This nanobody (VHH) starts out lying against an HTH arsR-type domain-containing protein from Candidatus Woesearchaeota, touching it with its framework and all three CDR loops.

Target: MRCKIKGVVHKKIHSNYKKYINKLIFLNIMPEQLSSFRIVFGNTPTVKVLDFLLEHREFDYSLTEIARNADVGWSTLYQFWPGFVKLGLVKKTRNIGRATLYKLDEKNSLVKGLIELDRKVSEVMVEKELSKRSFVKVKH

Starting nanobody: QVQLQESGGGLVQAGGSLRLSCAASGNIGSIDNAGWYRQAPGKEREFVAGIDGGITNYADSVKGRFTISRDNAKNTVYLQMNSLKPEDTAVYYCAAEFRGRNRWYWGQGTQVTVSS

Structure prediction before any mutation:
Amino acid sequence: MRCKIKGVVHKKIHSNYKKYINKLIFLNIMPEQLSSFRIVFGNTPTVKVLDFLLEHREFDYSLTEIARNADVGWSTLYQFWPGFVKLGLVKKTRNIGRATLYKLDEKNSLVKGLIELDRKVSEVMVEKELSKRSFVKVKH
Amino acid sequence: QVQLQESGGGLVQAGGSLRLSCAASGNIGSIDNAGWYRQAPGKEREFVAGIDGGITNYADSVKGRFTISRDNAKNTVYLQMNSLKPEDTAVYYCAAEFRGRNRWYWGQGTQVTVSS
């Protein structure tokens, strides 16, 4: 008898694990409101912003865009943003007009740790879901 | 030394107005992003108002009463505070990021006291 576990995505490139989790949410396998990162660490404003920046590492965003896309009030974002800058979690990339754009500073050791942690959380949540859905087909 | 200097604080009766100024040192460069924060005794610092690229935002407690603005020629940020309440009593700090620097700079603070 062979177990029909589709371990399809946990062996893929690390950069694709967030994509797979979002697909599971789209298929109603995971709650649509929360990513794996926010399920594990909480759905607080700081975690919501970190989750957004971790998901969108290839682009830069203004503070207004970060607040909107992370669903965090602009004034709430400004409350903790100087701390993110002080820790070197984020860096300025460019200006468009007077707007300043930011992204995670991937050279920073704390950010490298966050990226690895996010990857591990995604792997654990995928493995947990695949275990729940594993069925053994009887082979005659 | 001090890269941002607040001024314009003081004692005012409830319903009154004050205008705070935050002047940046000329040798630090242009302001990219700026804000005002306040801290009352025994409380944590809280955001009041911010300005980034002409876009302004305010804490709910001050919306409609406070206006943030900037004068790029003077490298200065302002906070116009109208209809002041005793709850606005705090030390007000300006904070800014400057062009070409990845650091958030803070002023020394200016006291605002609103008597009932």

Residues are numbered sequentially along each chain, without an antibody numbering scheme. Every structure and binding verdict here is computed, and none is measured.

The binder's framework residues Y37, R45, F47 and W106 meet the target's helical stretch from W74 to P82. CDR1 and CDR3 converge on the target's strand residue K92, while CDR2 reaches its R98 and T100. Each candidate mutates the baseline, meaning the best design so far.

How does N102L rate as a change to CDR3? Very harmful, most likely. The binder's N102 hydrogen-bonds to the backbone of target K92, and with leucine the model cannot place the nanobody confidently. Leucine is similar in size but has no polar group, which suggests that this bond matters.

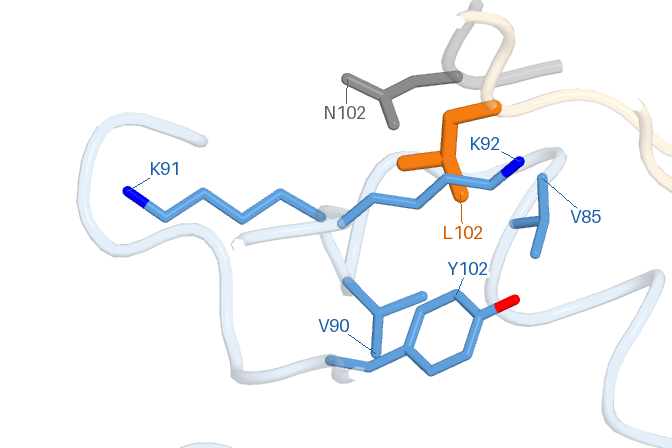
N102L near target K91 and K92, with the old side chain in gray, the new one in orange and target residues in blue. Only one of the repeated predictions is pictured each time, with dashes for its possible hydrogen bonds; only those that persist from model to model count as bonds in the text.

Would D32E, G53S and R99Q together hurt how the binder sticks? Yes, they are predicted to hurt badly. In the baseline, CDR1's D32 forms a salt bridge with target K92, CDR2's G53 bonds backbone to backbone with target R98, and CDR3's R99 hydrogen-bonds to target N95. No reliable binding mode emerges, and the blame cannot be pinned on one mutation.

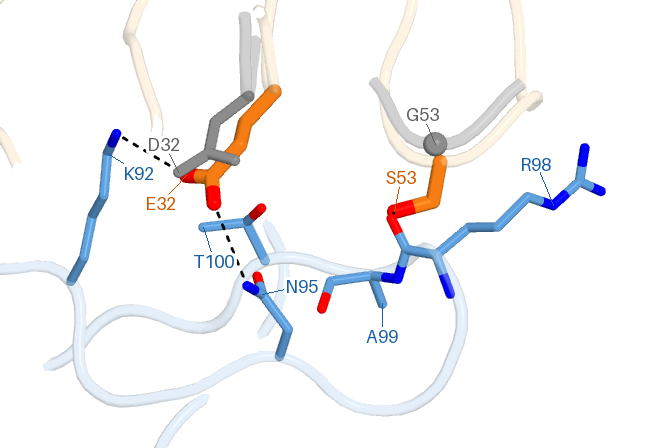
D32E and G53S beside target K92, N95 and R98.

How does G54D in CDR2 look for binding? Unremarkable, with predicted binding about the same. The glycine only grazes target R98, whereas aspartate rests against it and forms a salt bridge. A charge pair on a loop may earn little over contact with water. The baseline stays.

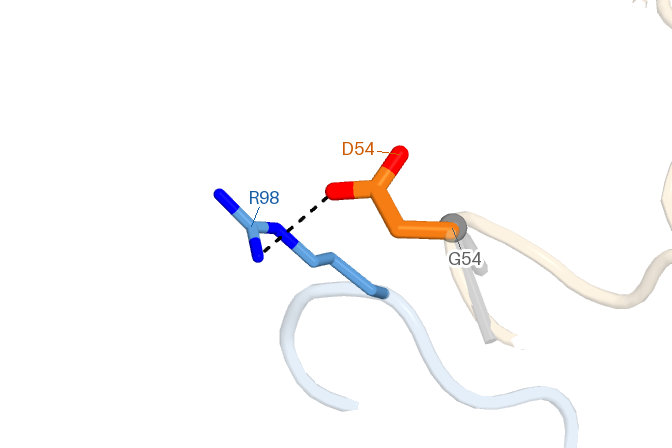
G54D beside target R98.

Does R99T in CDR3 make a weaker binder? No, a stronger one in the model. Threonine gives up the hydrogen bond to target N95 and merely brushes target K92. Elsewhere, binder D52 gains a hydrogen bond to target T100 and binder E97 settles against target K92, so the benefit may be indirect. This becomes the baseline.

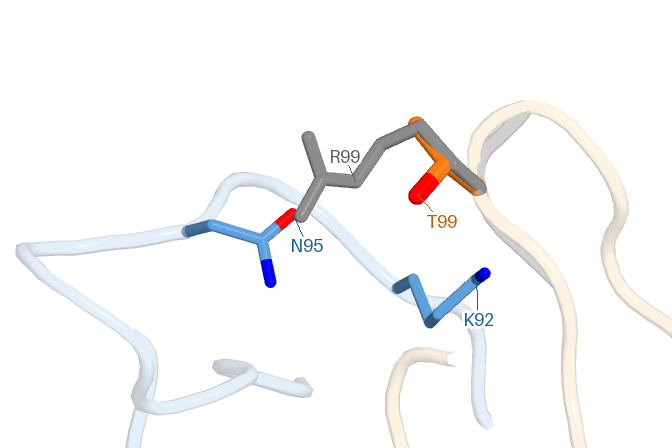
R99T near target K92 and N95.

Before D32S goes on an order sheet, does it hurt binding? Yes, predicted binding suffers greatly. Short, neutral serine cannot reproduce this CDR1 aspartate's salt bridge with target K92, a plausible reason why the complex no longer has a dependable pose.

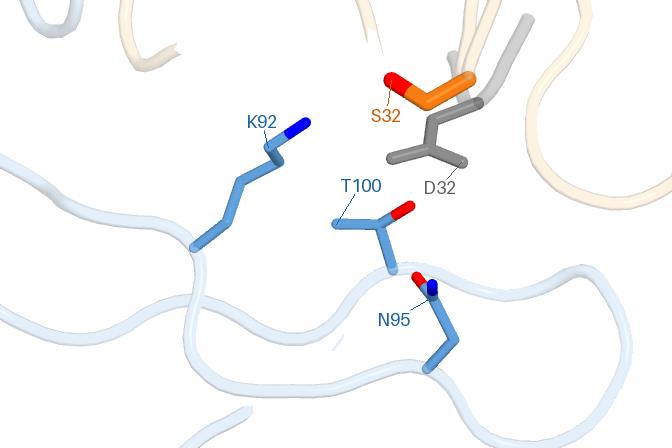
D32S near target K92, N95 and T100.

What is the verdict on G53A in CDR2? Very harmful, most likely. Alanine touches target R98 and A99, but glycine's backbone bond to that arginine disappears, along with the contacts just gained by binder D52 and E97. Even a methyl group seems enough to shift this loop.

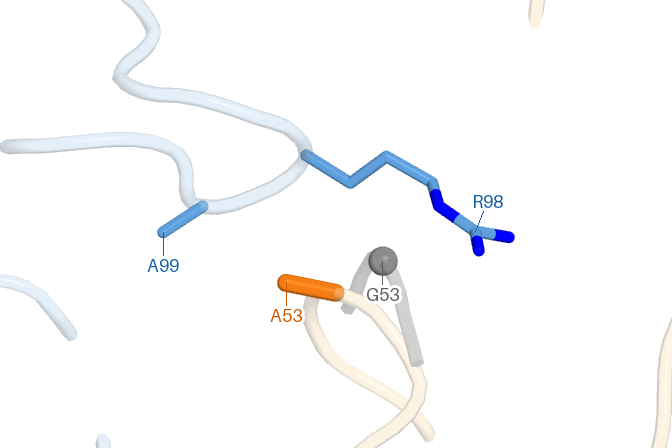
G53A beside target R98 and A99.

Would G50W, T99E and W104V hurt the grip? Yes, severely, the prediction says, leaving no convincing placement. Binder G50 in CDR2 and T99 in CDR3 only skim target Y78 and K92 respectively, while CDR3's W104 covers target W81, P82 and V85. Shrinking that hydrophobic cover or adding bulk at position 50 could each be costly, but their effects are not separated.

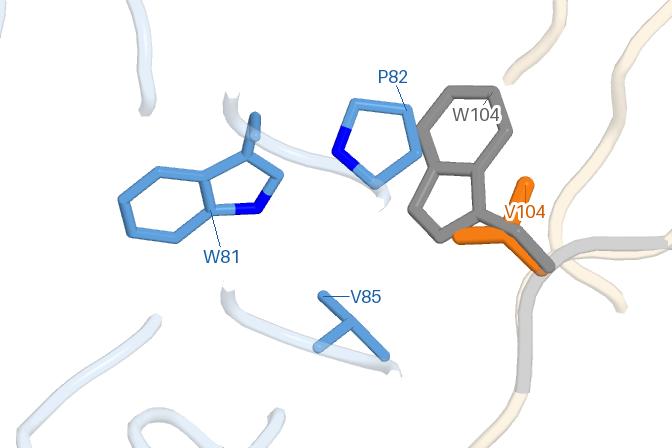
W104V laid onto the baseline's pose, near target W81, P82 and V85.

How do D52N, I55S and T99R look together? Poor, with predicted binding deteriorating sharply and the pose uncertain. In CDR2, D52 hydrogen-bonds to target T100, including its backbone, and I55 leans on target W74. The candidate removes a charge and a hydrophobic side chain there while restoring CDR3's original arginine, so the cause is unclear.

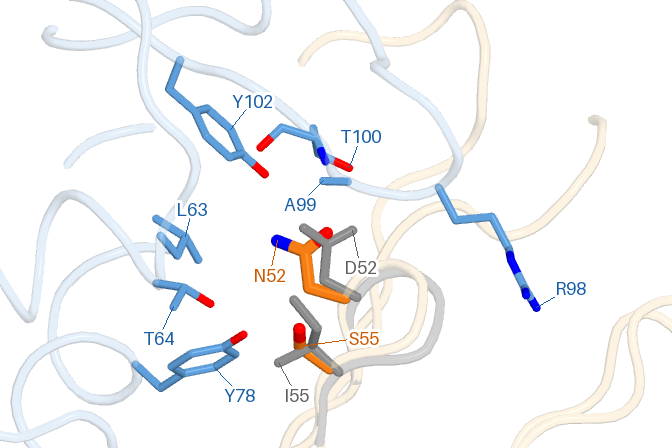
D52N and I55S laid onto the baseline's pose, near target L63, T64 and T100.

Does D32Q in CDR1 weaken the binder? Yes, it is expected to be far weaker, with no trustworthy pose. Glutamine can hydrogen-bond but, like serine, offers no negative charge to target K92. Polarity alone apparently cannot replace the salt bridge.

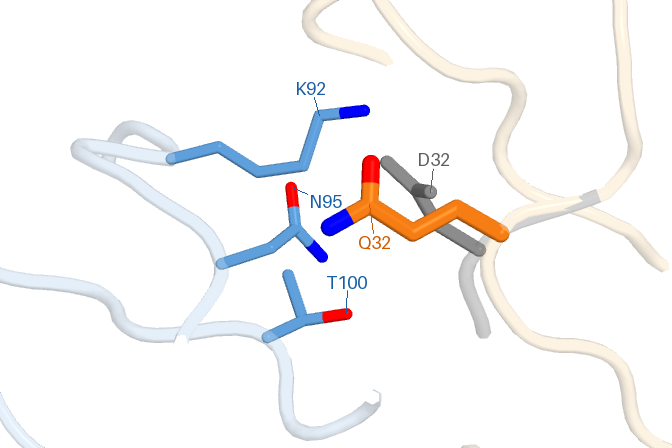
D32Q laid onto the baseline's pose, near target K92, N95 and T100.

Before ordering N102Q, should we expect it to hurt? No, it is predicted to help. This CDR3 residue keeps its hydrogen bond to the backbone of target K92 and now also lies against target K91 and K92. Glutamine retains the amide that leucine lacks, and its extra methylene probably improves the fit. It joins T99 in the new baseline.

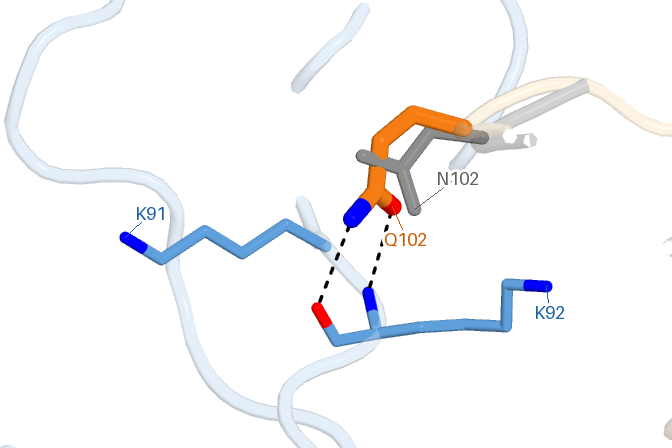
N102Q beside target K91 and K92.

How does N33R in CDR1 rate? Very harmful, most likely. The baseline's N33 hydrogen-bonds to target Y78 and Y102 and nestles against the former. With arginine the model finds no assured fit, perhaps because a long, charged side chain crowds a pocket suited to a small amide.

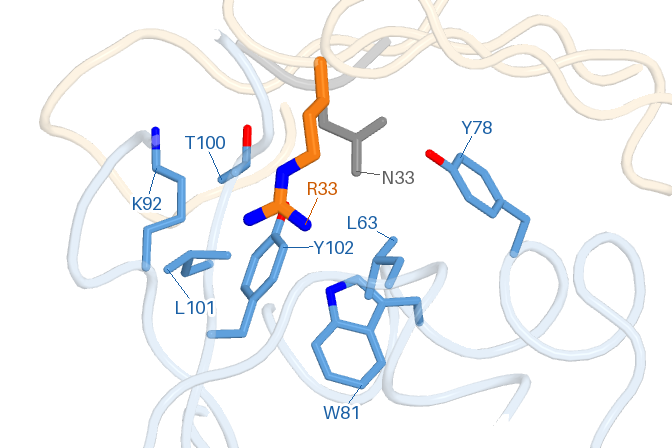
N33R laid onto the baseline's pose, among target Y78, K92 and Y102.

Would N57K in CDR2 hurt binding? Yes, it is predicted to hurt a great deal. Asparagine sits against target W74, and the lysine version cannot be placed with confidence. Lysine can pair well with aromatic rings, so this contact alone does not explain the drop.

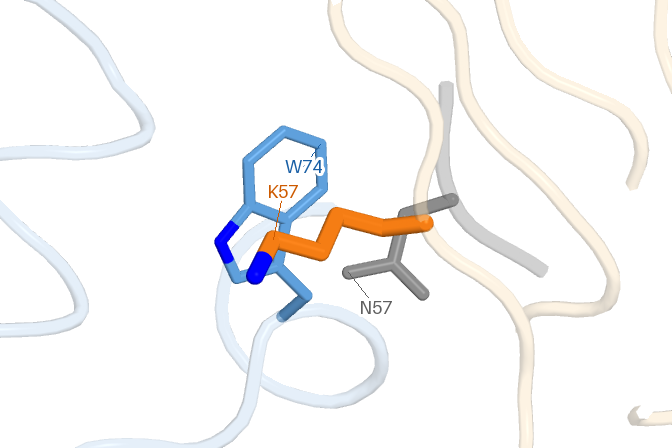
N57K beside target W74.

How do D32G, N33F and G100S look for binding? Poor, with a steep predicted decline and no settled pose. CDR1 gives up the groups that bond to target K92, Y78 and Y102, while CDR3's G100 hardly meets target K92 to begin with. The earlier single mutations make CDR1 the likelier cause, though this candidate cannot establish that.

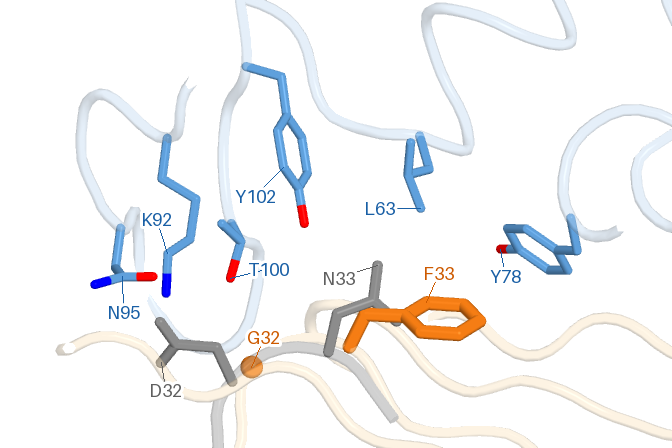
N33F and D32G near target Y78, K92 and Y102.

Do D52E, T99R and R103E make a weaker binder? No, a stronger one by prediction. In CDR2, the longer E52 leaves target A99 and T100 to hydrogen-bond with the backbone of target L63 and T64, and with T64 itself. In CDR3, R99 regains target N95, while position 103 stays at the fringe of target V85. The new backbone bonds are an appealing explanation, but no mutation can be credited alone. All three enter the baseline, undoing R99T.

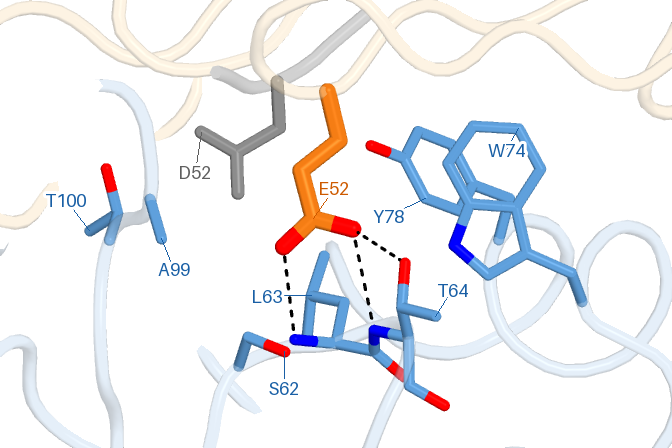
D52E among target L63, T64 and T100.

Before G54F, G100N and Q102H go on an order sheet, do they hurt? Yes, modelled binding suffers. CDR2's F54 now rests on target R98, and CDR3's N100 remains marginal to target K92. H102 loses glutamine's hold on target K91 and K92 and just grazes target V85. That loss may outweigh new bonds from binder D32 to target T100 and from binder R99's backbone to target K92, though the mutations are not tested separately.

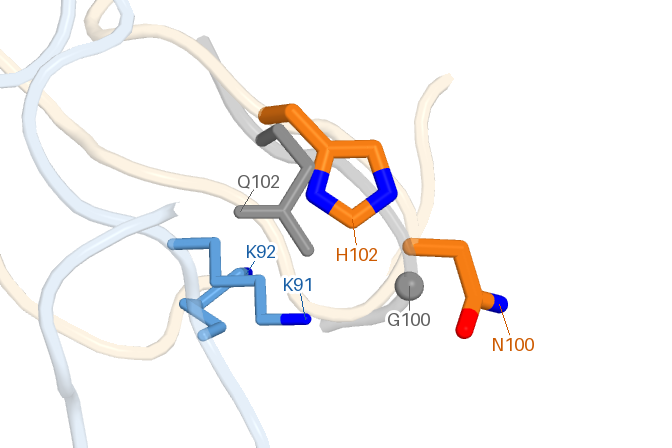
Q102H and G100N near target K91 and K92.

The best design overall carries D52E, N102Q and R103E, with position 99 back to arginine. It is predicted to bind far better than the start, with a confidently modelled interface.

Final nanobody: QVQLQESGGGLVQAGGSLRLSCAASGNIGSIDNAGWYRQAPGKEREFVAGIEGGITNYADSVKGRFTISRDNAKNTVYLQMNSLKPEDTAVYYCAAEFRGRQEWYWGQGTQVTVSS

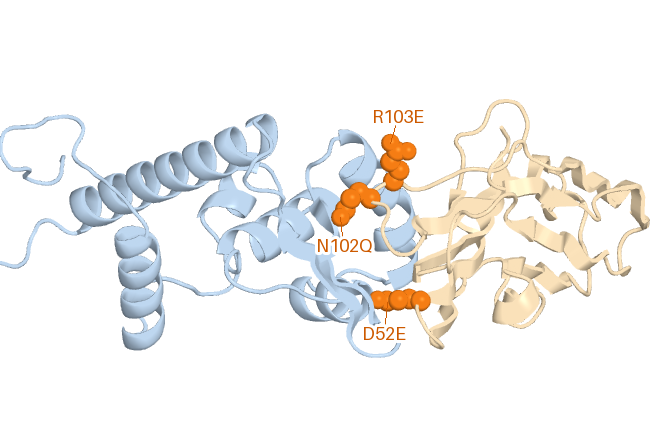
The final complex, with the target in pale blue, the binder in pale orange and side chains that differ from the start as orange spheres.

The predictions favor a binder that surrounds target K92, with aspartate at position 32 for its charge, an amide at 102 (preferably glutamine) for its backbone, and backbone bonds from binder F98 and R101. They also favor a small polar asparagine at 33 facing target Y102, which binder E97 contacts too, and glycine at 53. The best design reaches target L63 and T64 with glutamate at 52, and covers the target's helical patch with aromatic Y37, F47, W104 and W106, although none of these is tested alone.

Position 99 accepts threonine or arginine depending on context, and an added salt bridge at 54 brings no clear gain. The changes to avoid, by these predictions, are removing the charge at 32, putting leucine at 102, adding bulk at 33 or 53, and replacing N57 with lysine beside target W74.